A nanobody against the TipAS antibiotic-recognition domain

The surface our binder covers is mostly helical, with a greasy patch of methionines, leucines and aromatic rings surrounded by polar and charged side chains. It belongs to a TipAS antibiotic-recognition domain-containing protein from Bacillota.

Here is the target sequence: MQKEAKILWGHTDAWKEFEQKNAHTDAEQAGRQLMDILTSVGAMQTLAPDAPAVQEKIAALQNHITTHFYTCTGEILASLGQMYVQDDRFRKNIDKQCGEGAAEFIHRAIDIYCKKEE

And here is the starting nanobody: QVQLQESGGGLVQAGGSLRLSCAASGRTSYILTIGWFRQAPGKEREFVTAIMWIGGKTNYADSVKGRFTISRDNAKNTAYLQMNSLKPEDTAVYYCAGAWFFLTSSEELYDYWGQGTQVTVSS

The two are predicted to dock like this:
Amino acid sequence: MQKEAKILWGHTDAWKEFEQKNAHTDAEQAGRQLMDILTSVGAMQTLAPDAPAVQEKIAALQNHITTHFYTCTGEILASLGQMYVQDDRFRKNIDKQCGEGAAEFIHRAIDIYCKKEE
Amino acid sequence: QVQLQESGGGLVQAGGSLRLSCAASGRTSYILTIGWFRQAPGKEREFVTAIMWIGGKTNYADSVKGRFTISRDNAKNTAYLQMNSLKPEDTAVYYCAGAWFFLTSSEELYDYWGQGTQVTVSS
Repeated sequence: MQKEAKILWGHTDAWKEFEQKNAHTDAEQAGRQLMDILTSVGAMQTLAPDAPAVQEKIAALQNHITTHFYTCTGEILASLGQMYVQDDRFRKNIDKQCGEGAAEFIHRAIDIYCKKEE
Repeated sequence: QVQLQESGGGLVQAGGSLRLSCAASGRTSYILTIGWFRQAPGKEREFVTAIMWIGGKTNYADSVKGRFTISRDNAKNTAYLQMNSLKPEDTAVYYCAGAWFFLTSSEELYDYWGQGTQVTVSS
């Protein structure tokens, strides 16, 4: 079943909607702000991934992507979290940027968040 | 595993045009951003442009705005760099790179790199 590919690319038409909107934020700055959110989650690894503070940051992550890049459905968000741990180079890069173990922690926090939103 | 292969480089006179291609293969669905970087002899590699695979948002270095256009064909897993009004200072090896991250000019966030293709602009 190509569920993962459908989730990632099934919303490619959302990019046409995004192109029709006026962007008010520098895309590079939006990327830096996104990294700050990911780093904040990575700094919370002493907490449980379902802790309210962690889950609030995952909600902020989803809202930030939706505001600045494309509509980030729960399915897209879950797929992004899965990508972070399935590719060894991505996992290592995320851990380097956000803290050892961050990719796995972020992935688990996203999974919890997406199940609650269902 | 992702592999990136550039093509389309070559020799061109100033004012001319070239179109570079970056063909991606392997688990390309994990690449969120494709970027182009370039390195002239004796200089550090510098950001040229990038495009998000989903959403299509782009960013350009100031030195190429209005002259270069990045685009993509998702069906072919290929990104293109159309280079117009080329100048001798555009002479460099051009690298295609893929990232897990959203749109970024930060080289350290690109984990997959092509071999590079030479572009030479004669005066």

Numbering runs sequentially along each chain, without an antibody scheme. All the structures are models, and every verdict on binding is a prediction drawn from them, with nothing measured.

At the outset, CDR3 lays W100, F101 and F102 on the greasy patch, with CDR1 and CDR2 alongside. Edits are always in the nanobody, and each mutant is compared with the template, meaning the best design so far.

We begin with G55I in CDR2 and L109M in CDR3, and computed binding goes down sharply. G55 has no lasting contact, while L109 rests against target M35 and Q97. The mutant cannot be placed reliably on the target. Losing a flexible glycine could be responsible, and so could reshaping the leucine.

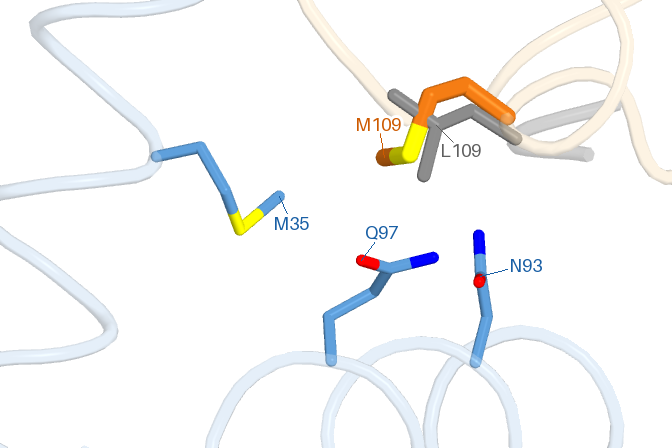
L109M near target M35, N93 and Q97, with the old side chain in gray, the new one in orange and target residues in blue. Here and below, any dashes link polar atoms that lie close in one sampled model; the description keeps to bonds found in a majority of the models.

F102D is predicted to be strongly deleterious. The phenylalanine sits among target L34, I65, F69, Y70 and L80, and with aspartate the model settles on no clear binding mode. Presumably a small, charged group both leaves this hydrophobic pocket unfilled and is costly to strip of water.

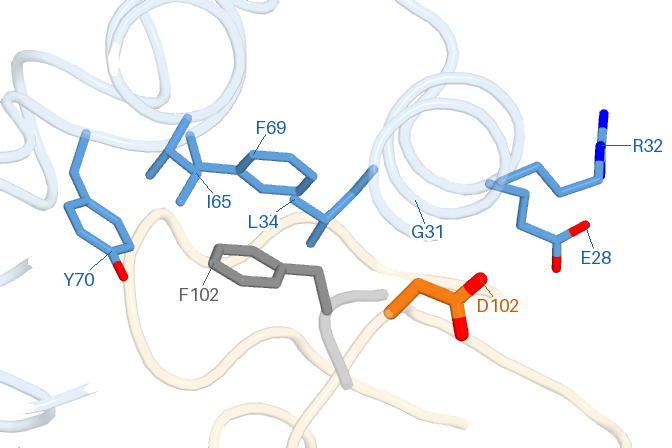
F102D with target L34, I65, F69 and Y70 among its neighbors.

With A99S, in CDR3, computed binding goes up. Alanine and serine both just graze target F90, so the contacts do not explain the gain. This mutant becomes the template.

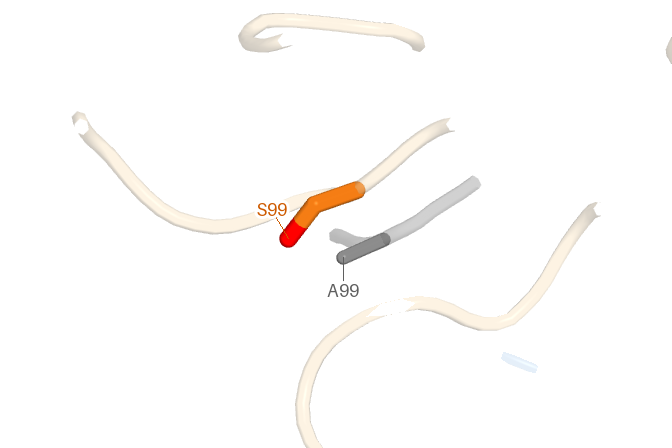
A99S, with no target residue near enough to be drawn.

I54T together with L103I is predicted to stabilize the complex. In CDR2, threonine keeps the isoleucine's contact with target Y70. In CDR3, the leucine only brushes target A27 and F69, whereas isoleucine lies against both. That closer fit may help, though we cannot separate the two edits. Both join the template.

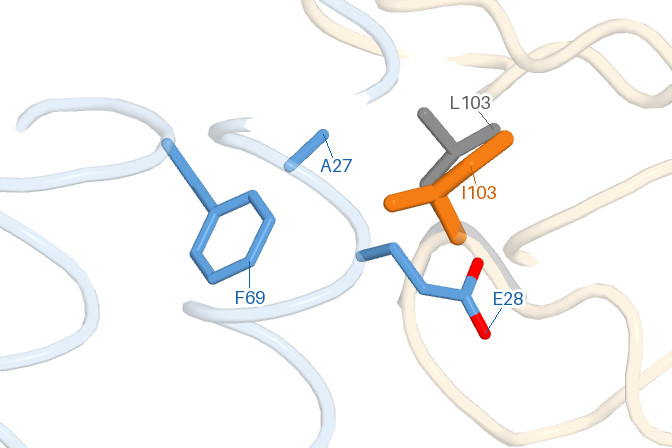
L103I beside target A27, E28 and F69.

Combine N59D with F101I, and we expect a much weaker binder. N59, in CDR2, hydrogen-bonds to target E28, and F101 covers target G31, L34, M35 and L38. No dependable model of the new complex emerges. Aspartate might repel the glutamate, and isoleucine might cover the helix less well than a flat ring.

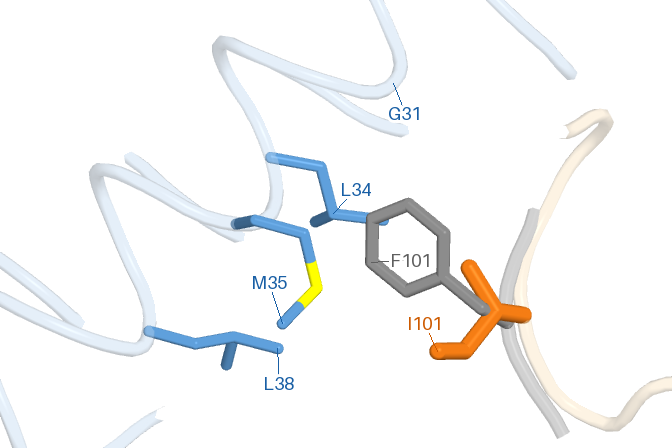
F101I facing target G31, L34, M35 and L38.

L109Q, on its own, is predicted to destabilize the complex severely. Leucine offers a nonpolar surface to target M35 and Q97, and with glutamine the nanobody's placement becomes uncertain. An amide is probably a poor partner for that methionine.

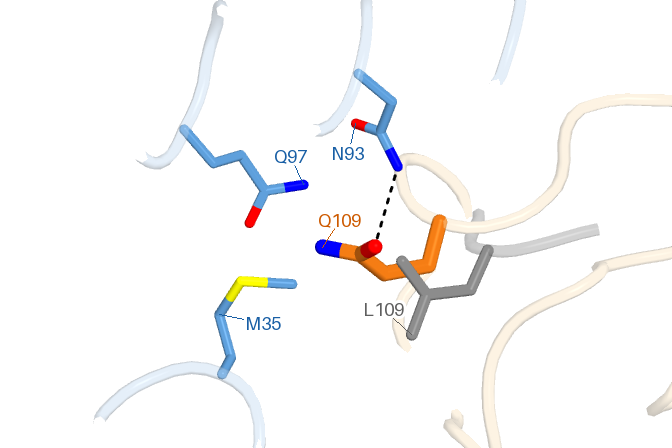
L109Q near target M35, N93 and Q97.

For L109N, computed binding falls steeply too. Asparagine is close to leucine in shape, yet no convincing complex replaces the one with the M35 and Q97 contacts. The two amides together suggest that this position needs a hydrophobic side chain.

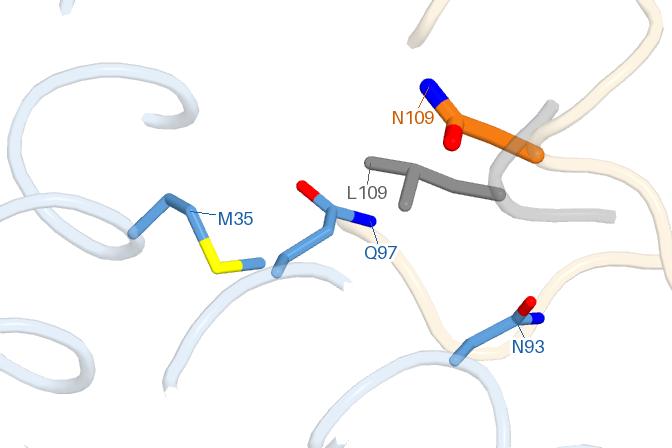
L109N alongside target M35, N93 and Q97.

The CDR3 pair T104W and Y112T is expected to be a far weaker binder. T104 only skims target E28, but Y112 hydrogen-bonds to target D87 and leans on D87, R89 and F90. The mutant's position is unresolved. Threonine would lack the tyrosine's reach, and tryptophan may crowd the edge of the interface.

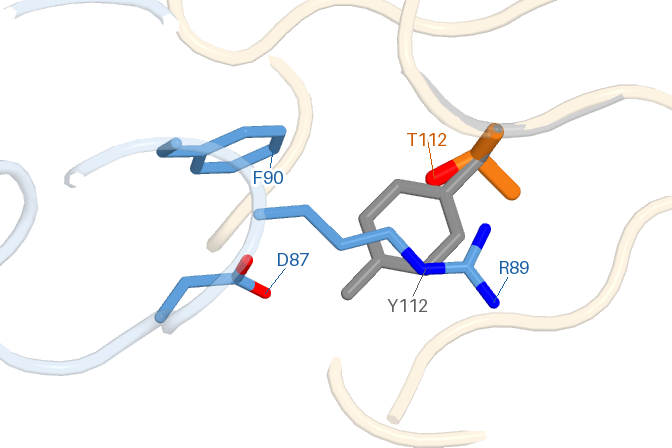
Y112T, laid onto the earlier design's pose, with target D87, R89 and F90.

Now take F102L with L109I, which is predicted to be highly deleterious. The originals contact the target's F69 pocket and its M35 and Q97, respectively, and the mutant yields no trustworthy complex. Both replacements are hydrophobic, so shape apparently matters at one or both sites.

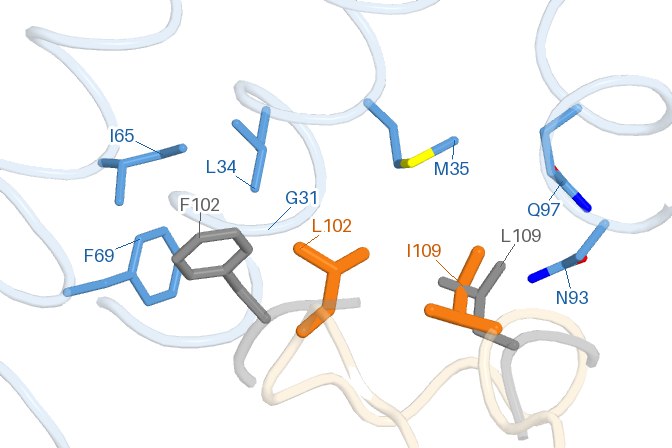
F102L and L109I, with target L34, M35, I65, F69 and Q97 among the residues drawn.

Moving to CDR1, R27H with L32F sends computed binding far down. Histidine gives up the arginine's faint touch on target Q86, while phenylalanine meets target L80 and M83 just as leucine does. Elsewhere, binder Y30 stops packing against target Q86, and binder Y112 against target D87. Perhaps the larger ring nudges its neighbors, though the histidine could also be responsible.

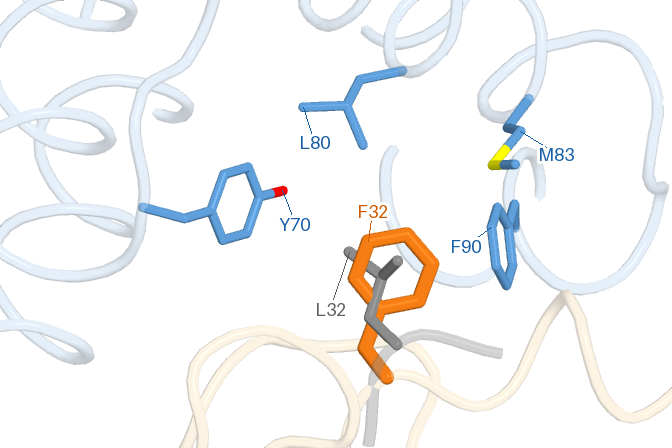
L32F among target Y70, L80, M83 and F90.

Y30S with M52N is predicted to destabilize the complex greatly. In this template, Y30 lies on target M83, Q86 and F90 and hydrogen-bonds to Q86, while M52, in CDR2, rests on target F69 and Y70. The model cannot dock the mutant with any certainty. Smaller, polar side chains plausibly give up too much packing.

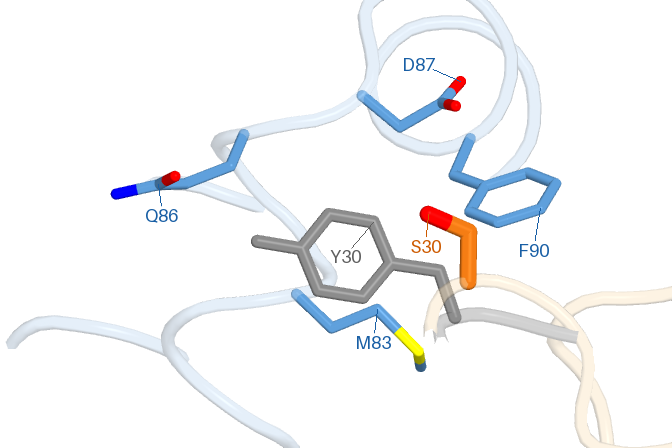
Y30S, superimposed on the earlier design's pose, with target M83, Q86, D87 and F90.

L32V with W53M is predicted to be beneficial. Valine draws back from target L80 and M83, and neither residue at CDR2 position 53 holds a steady contact. Meanwhile, binder W100 gains target M83, and binder Y30 loses target F90. A smaller residue at 32 may let the tryptophan settle in, but neither edit is tested alone. We carry both into the template.

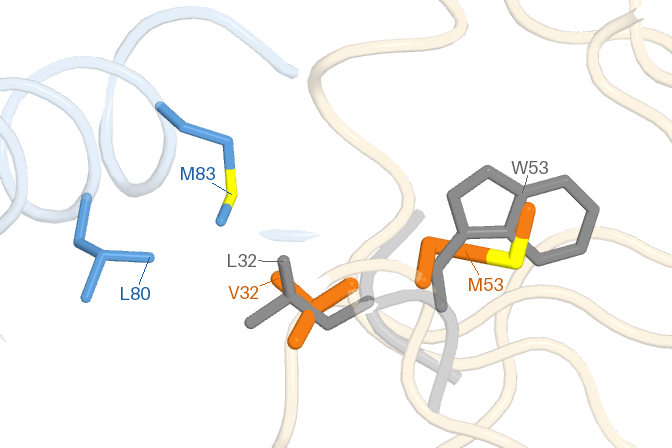
L32V and W53M, shown with target L80 and M83.

When Y30S is paired with F101Y, computed binding drops a long way. Serine touches target F90 but loses the tyrosine's contacts with M83, Q86 and D87, including the Q86 hydrogen bond. Y101 stays on target G31 and M35 and hydrogen-bonds to their backbone, yet loses L34 and L38. Binder D111 also stops packing on target N93. The new hydrogen bonds seem not to repay these combined losses.

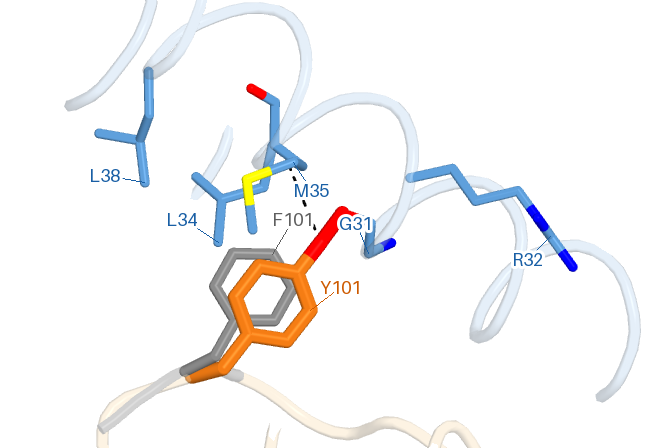
F101Y against target G31, L34, M35 and L38.

N59R plus F101W is expected to give a much weaker binder. By now N59 hydrogen-bonds to target H24 as well as E28, and F101 still spans the helix from G31 to L38. The mutant has no well-defined bound arrangement. Either replacement may be too bulky, even though arginine's charge would seem to suit E28.

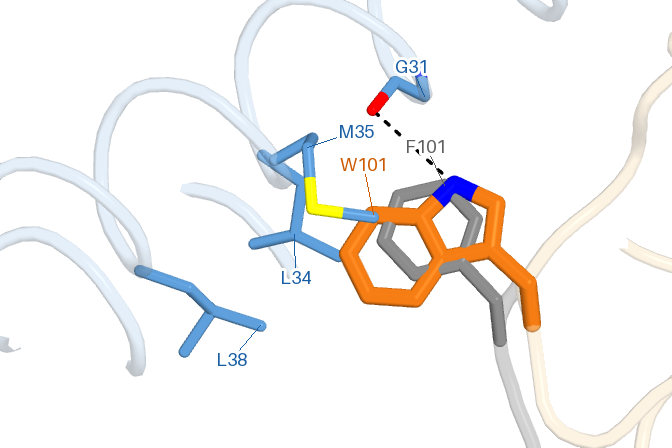
F101W beside target G31, L34, M35 and L38.

Y30W with F102W is predicted to be severely deleterious. The original rings serve the target's Q86 region and F69 pocket, and with two tryptophans the modeled placement is unreliable. Position 30 loses its hydroxyl, and position 102 may overfill its pocket, so being aromatic appears insufficient at one site at least.

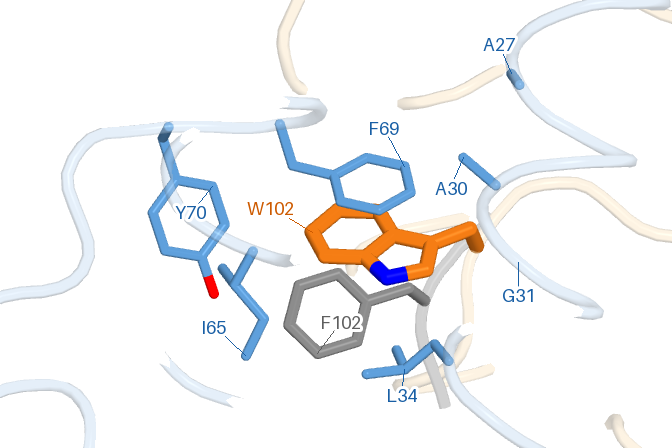
F102W surrounded by target residues including L34, I65, F69 and Y70.

K57E, in CDR2, brings computed binding down heavily. The template's lysine lies along target A27 and F69 and hydrogen-bonds to the backbone of target H68. With glutamate, no credible complex is found. A likely reason is that this shorter, negative side chain cannot donate a hydrogen bond to a backbone carbonyl.

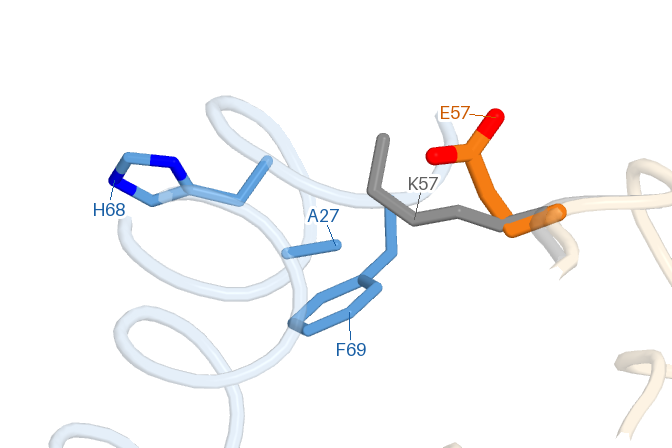
K57E, placed on the earlier design's pose, with target A27, H68 and F69.

The best design overall, then, carries L32V, W53M, I54T, A99S and L103I. Its interface is modeled with confidence, and it is expected to be a far stronger binder than the starting nanobody.

Its sequence is: QVQLQESGGGLVQAGGSLRLSCAASGRTSYIVTIGWFRQAPGKEREFVTAIMMTGGKTNYADSVKGRFTISRDNAKNTAYLQMNSLKPEDTAVYYCAGSWFFITSSEELYDYWGQGTQVTVSS

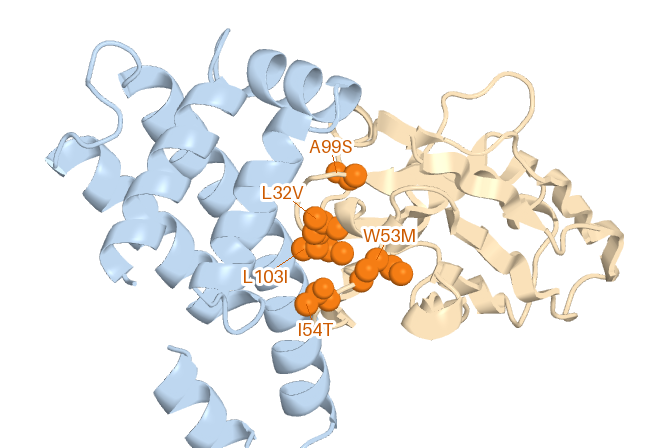
The final complex, with the target in pale blue, the binder in pale orange and side chains that differ from the start as orange spheres.

So what does this target want? The predictions favor an aromatic core in CDR3. W100, never edited here, contacts target M35, L38, M83, Y84, F90, N93 and I94. Phenylalanine is favored at 101, over the target's G31 helix, and at 102, in the pocket around F69. Next to target M35, position 109 does best with leucine.

Around that core, the models favor keeping side chains that both pack and hydrogen-bond: binder Y30 at target Q86, Y112 at D87, D111 at R89 and N93, K57 at F69 and the H68 backbone, and N59 at H24 and E28. Binder M52 adds nonpolar contact with target F69 and Y70.

The clearest things to avoid, each tested alone, are aspartate at 102, amides at 109 and glutamate at 57. Resizing the main aromatic residues also looks risky, although that evidence comes largely from paired edits. The predicted gains come from modest changes at the margins of the interface, with the core left in place.